Interviewer: The nanobody covers a patch of loops and short strand segments on a FAS1 domain of bovine transforming growth factor-beta-induced protein ig-h3.

The target is: SAKTLFELAADSDVSTAIDLFRQAGLSSHLSGNERLTLLAPMNSVFKDGTPPINARTKNLLLNHMIKDQLASKYLYHGQTLDTLGGRKLRVFVYRNSLCIENSCIAAHDKRGRYGTLFTMDRML

The starting nanobody is: EVQLVESGGGVVQPGGSLRLSCAASGFTDSDYQTYWYRQAAGIERELIASIHNGGGTFYVDSVKGRFTISRDNSENTMYLQMNSLRAEDTGLYYCASVRITEGGTLKLEWYWGQGTLVTVSS

Here is the predicted structure of the unmutated complex.
């Protein structure tokens, strides 16, 4: 696919997460040509509101961006993933779920030209 | 059909060593991740080690430094070298593989061997 992360997100239930990235000044990562994976919480995660935009929230959002274009089928239990925010995240493979830390993938991957979108069931 | 067959279990004294093998057949490619689990009597199976088809590994703390997982993709065989065995390592050891399928719903397909018994007793 020739789609950017921003375009992949338009067909996904992640509009609130995308708006947070825009408000935090991180939009260039969503439309760029960097090899990235976005861990985007689905809209239901924010049913009780969104966090305020500040330095802590910006760093949290950067930790939702992985420095690689991943595919879920190649993830393995115990694998570590490097984020733009500097945090290292660990993959956990359970009987019925594939999770990055305590946040689990809720829908299949969407892969674009340089990016992969994972829809997540909670914020990291 | 996918089959996993473990071998190498047995009775060993504390401090001893065993090498377990897991022969895999029926996979059409090497894009599957492989695991060793163990099950002591009355307890649920627990993960102890994993290996990526490209060689990356993970160990739980209770076996780290004593157990080594390895994989020979040309033979579709996975190994678990167990050193410095302790009584609490006694149990049934299972080889497992998982394929992650994509589609409308992300789904994990698990394949299990029959298990090989390891008994550590003095």

How do they meet?

Designer: Every structure and binding effect here is computed, not measured. With each chain numbered sequentially, CDR1 and CDR2 cover target Y74 to G78. CDR3 reaches target S72, K73 and the stretch from V93 to L98. The baseline is the best nanobody so far.

Interviewer: What happens with F58->Y, R99->K, I100->R and E102->D?

Designer: The mutant ranks far lower. In the baseline, binder I100 rests against target S72, K73 and L98, so arginine may bring unwelcome positive charge beside that lysine. The new pose is too uncertain to confirm this.

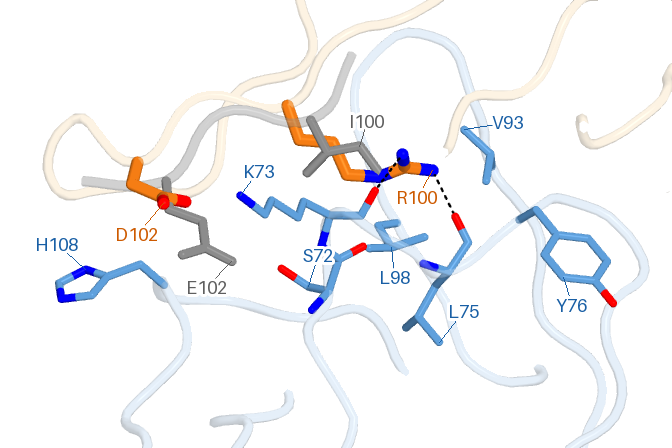
I100->R and E102->D near target K73 and L98, with old side chains gray, new ones orange and target residues blue. Only one of the repeated predictions is pictured each time, with dashes for its possible hydrogen bonds; the text goes by what most predictions agree on, which may be fewer bonds.

Interviewer: And D31->L, H52->A, G56->F and I100->D?

Designer: It is a far poorer predicted binder, with no reliable placement. Binder H52 normally hydrogen-bonds to the backbone of target Y74 and lies against Y76. Alanine removes that ring, while aspartate at 100 puts charge into a partly hydrophobic contact. Either could hurt.

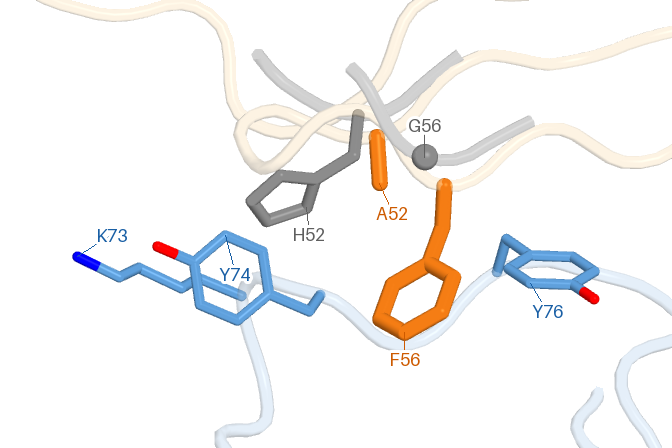
H52->A and G56->F near target Y74 and Y76, with the old binder laid onto the new pose.

Interviewer: What about F58->Y, I100->R and E102->D, leaving R99 alone?

Designer: This ranks far lower too, and its contacts are unresolved. The drop therefore does not need R99->K, though the other three mutations remain entangled.

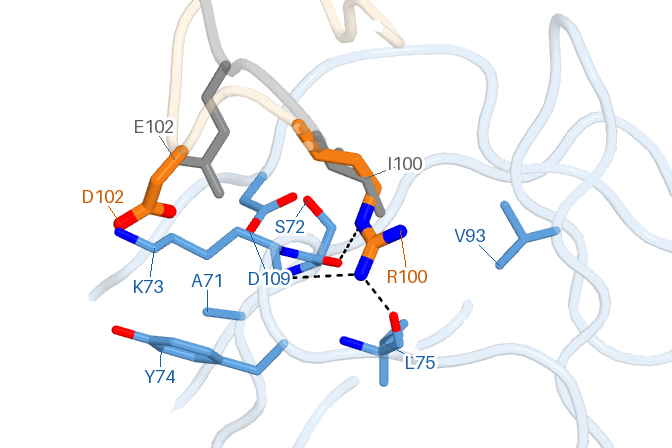
I100->R and E102->D near target S72, K73 and D109.

Interviewer: How does Y35->T with L108->W fare?

Designer: It ranks far below the baseline. Binder Y35 ordinarily touches target H77 and bonds to its backbone, probably beyond threonine's reach. Tryptophan may crowd target S97, where leucine sits. Without a dependable pose, both are inferences.

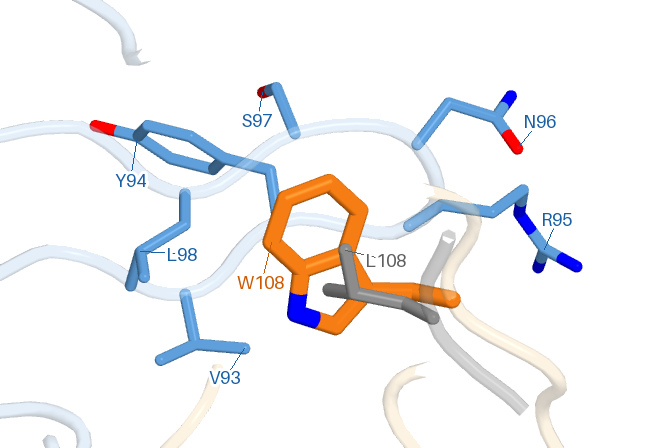
L108->W near target R95, N96 and S97.

Interviewer: And T34->G, H52->F, V98->L and W110->F?

Designer: That gives a much poorer predicted binder with no settled pose. Binder H52 and W110 bond to the backbones of target Y74 and R95 respectively, which phenylalanine's side chain cannot do. Glycine might also loosen CDR1.

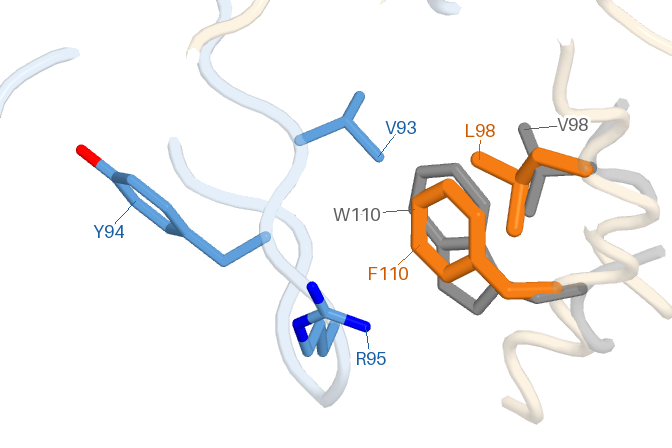
W110->F and V98->L near target V93, Y94 and R95.

Interviewer: What do H52->F, G56->N and W110->F do?

Designer: The mutant ranks lower. Binder N56 gains a hydrogen bond to target Y76, but both phenylalanines give up bonds to the target backbone, as does binder Y35. The smaller ring at 110 also trades target V93 for Y94, perhaps a less snug fit.

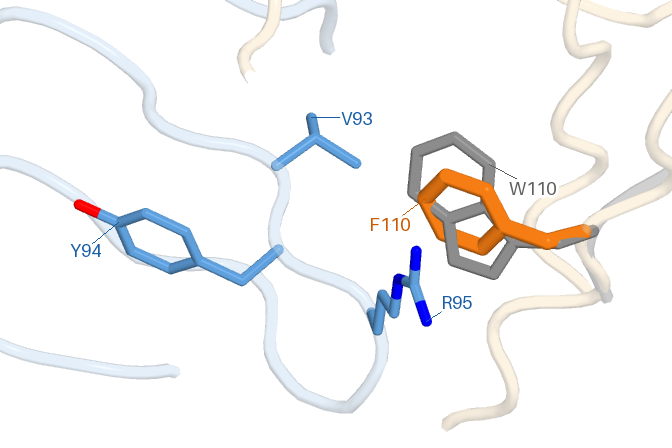
W110->F beside target V93, Y94 and R95.

Interviewer: How about Q33->E, H52->W and G103->E?

Designer: It ranks far lower and cannot be placed with confidence. Binder Q33 and H52 both lean on target Y76 in the baseline, so added charge and bulk may disturb that fit. Glutamate at 103 might also repel target D109.

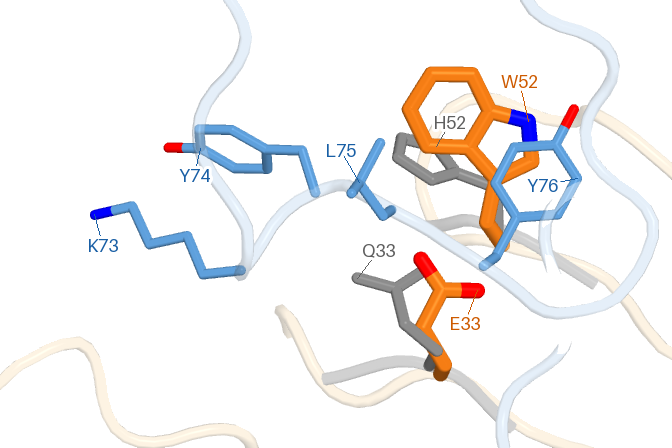
Q33->E and H52->W near target Y74, L75 and Y76.

Interviewer: And F58->N, G103->S and W110->D?

Designer: The result is a far poorer predicted binder. Binder F58 covers target H77 and G78, while binder W110 covers target V93 and R95. Small polar replacements probably sacrifice that packing, although the new arrangement is unclear.

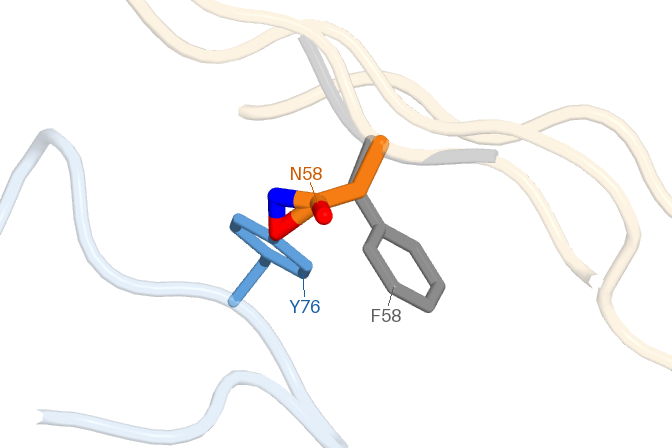
F58->N near target Y76, with the old binder laid onto the new pose.

Interviewer: What comes of T34->G, N53->G, G56->N and E102->D?

Designer: It ranks about the same, so the baseline stays. Binder N56 bonds to target Y76, but binder Y35 and S50 lose their bonds to the backbone of target H77, perhaps offsetting the gains. Aspartate at 102 still leaves a negative charge near target D109.

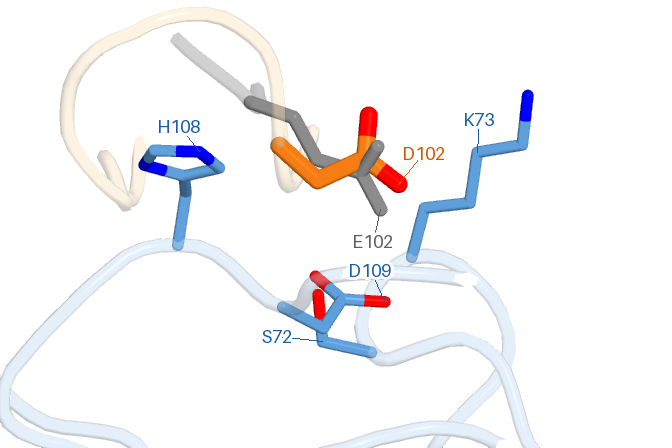
E102->D near target K73, H108 and D109.

Interviewer: And G56->M with L106->I?

Designer: The ranking hardly moves, and neither is kept. Methionine settles against target Y76, and isoleucine reaches target I105 as well as L98. Again, though, the bonds to the backbone of target H77 disappear.

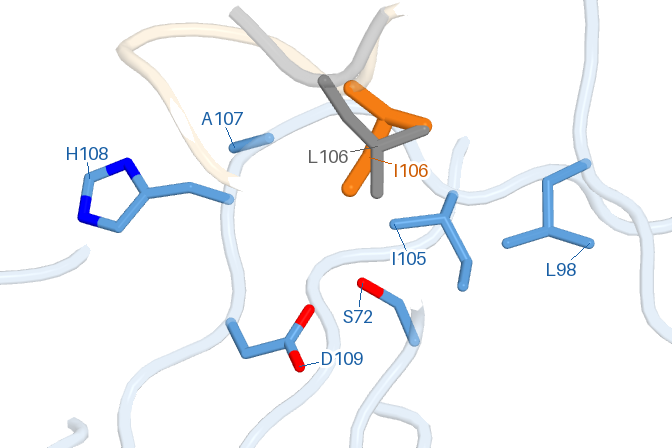
L106->I beside target L98 and I105.

Interviewer: What about H52->F with T105->V?

Designer: This is a slightly better predicted binder and becomes the baseline. Binder F52 exchanges histidine's hydrogen bond for packing against target Y74, while keeping Y76. A nonpolar ring plausibly suits those tyrosines. Binder V105 makes no lasting contact, but an indirect contribution is possible.

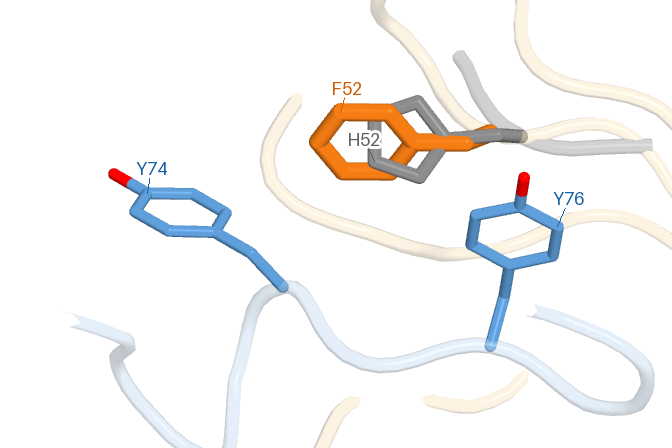
H52->F beside target Y74 and Y76.

Interviewer: How do S30->D, D31->E, G56->N and T101->G fare?

Designer: Together they rank lower. In this baseline, binder D31 forms a salt bridge with target K73 and also contacts Y74; glutamate keeps only K73. Binder N56 and G101 add hydrogen bonds, but binder Q33 loses its packing with target Y76, and binder Y35 and S50 lose contacts with target H77. Those losses may dominate.

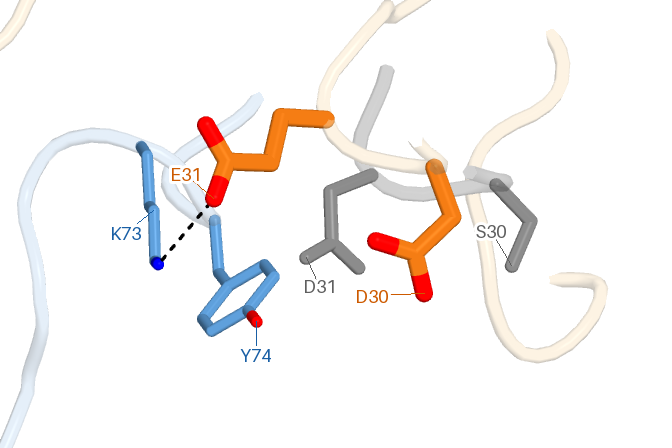
D31->E and S30->D near target K73 and Y74.

Interviewer: And F58->Y, T101->G, E102->D and G104->P?

Designer: The mutant ranks higher, and all four carry forward. Binder G101 and P104 now make backbone hydrogen bonds with target H108, which their predecessors only grazed, while binder D102 eases away from it. Glycine's freedom and proline's rigidity may shape CDR3 to fit. Binder Y58 preserves the packing with target H77 and G78. Since F58->Y and E102->D are tolerated here, I100->R is the likeliest cause of the earlier drops involving them.

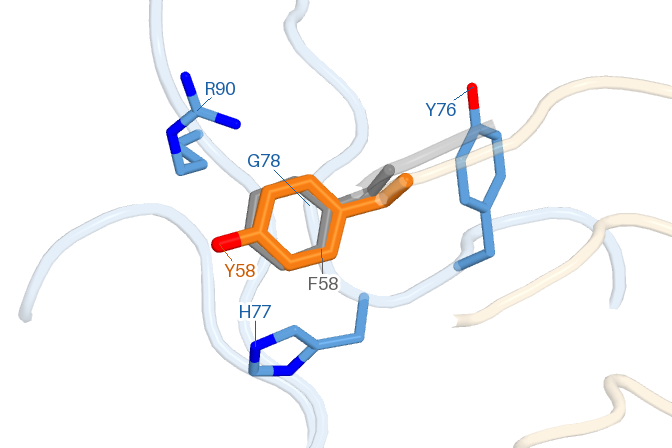
F58->Y beside target H77 and G78.

Interviewer: What happens with N53->G, V98->L and K107->T?

Designer: It is a comparable predicted binder, so the baseline holds. The backbone of binder G53 bonds to target Y76, while binder F52 shifts from target Y74 to Q79. Leucine at 98 only brushes target V93, as valine does, and binder position 107 has no regular partner.

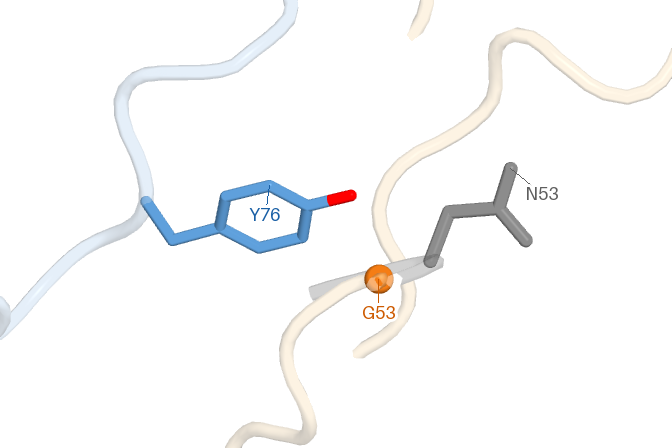
N53->G beside target Y76.

Interviewer: And T28->I, D31->E and G54->E?

Designer: That ranks lower. Binder E31 keeps the salt bridge to target K73, and the other new residues have no consistent contacts. The backbone bond between binder P104 and target H108 is lost, which may contribute.

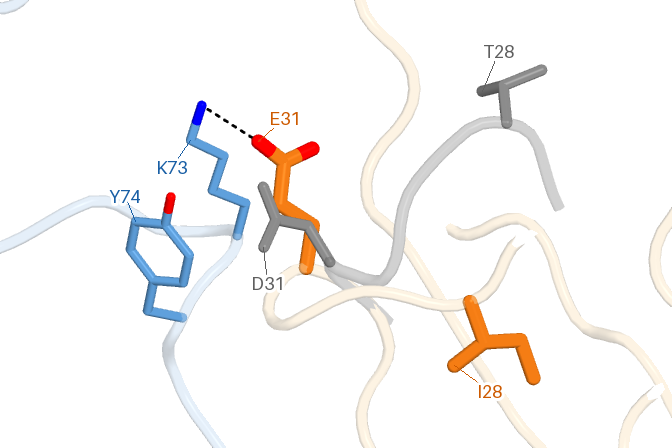
D31->E and T28->I near target K73 and Y74.

Interviewer: What about D31->E, V98->L and K107->T?

Designer: This is a better predicted binder, and all three are kept. Binder E31 leaves target Y74 to lie along K73, retaining the salt bridge. Binder Q33 gains a bond to the backbone of target L75, and binder N53 meets target Y76. Each mutation also appears in mutants that do not improve, so the combination seems to matter, and the contacts do not fully explain why.

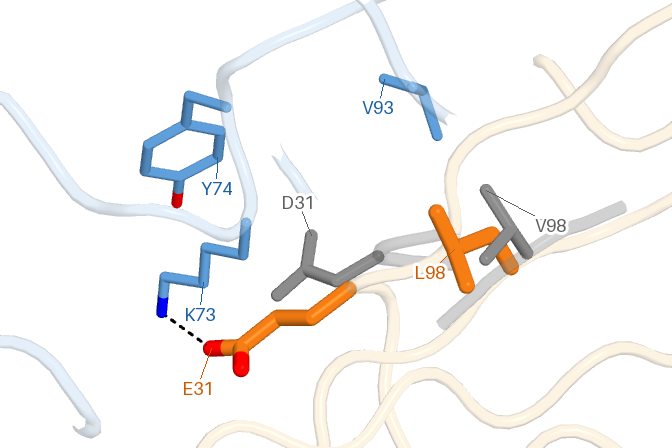
D31->E and V98->L near target K73, Y74 and V93.

Interviewer: Which design is best overall?

Designer: That one, which ranks far above the start. It carries D31->E, H52->F, F58->Y, V98->L, T101->G, E102->D, G104->P, T105->V and K107->T.

Its sequence is: EVQLVESGGGVVQPGGSLRLSCAASGFTDSEYQTYWYRQAAGIERELIASIFNGGGTYYVDSVKGRFTISRDNSENTMYLQMNSLRAEDTGLYYCASLRIGDGPVLTLEWYWGQGTLVTVSS

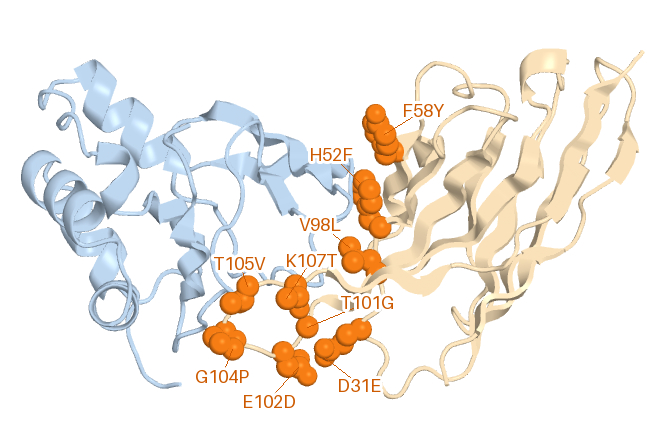
The final complex, with the target pale blue, the binder pale orange and side chains that differ from the start as orange spheres.

Interviewer: So what does this target want from a binder?

Designer: The predictions favor aromatic rings at binder positions 35, 52 and 58 around target Y76 to Q79, with binder Q33, Y35 and S50 bonding to the target backbone. An acidic residue at binder 31 complements target K73. In CDR3, they favor hydrophobic I100, L106 and L108, tryptophan at 110 against target V93 and R95, and a loop whose backbone reaches target H108.

They disfavor mutants with charge at binder 100, small replacements for the interface aromatics, or a substitute for W110, though none of these changes appears alone. Extra contact with target Y76 from binder 56 brings no predicted gain in these mutants, perhaps because it always comes with lost contacts at target H77.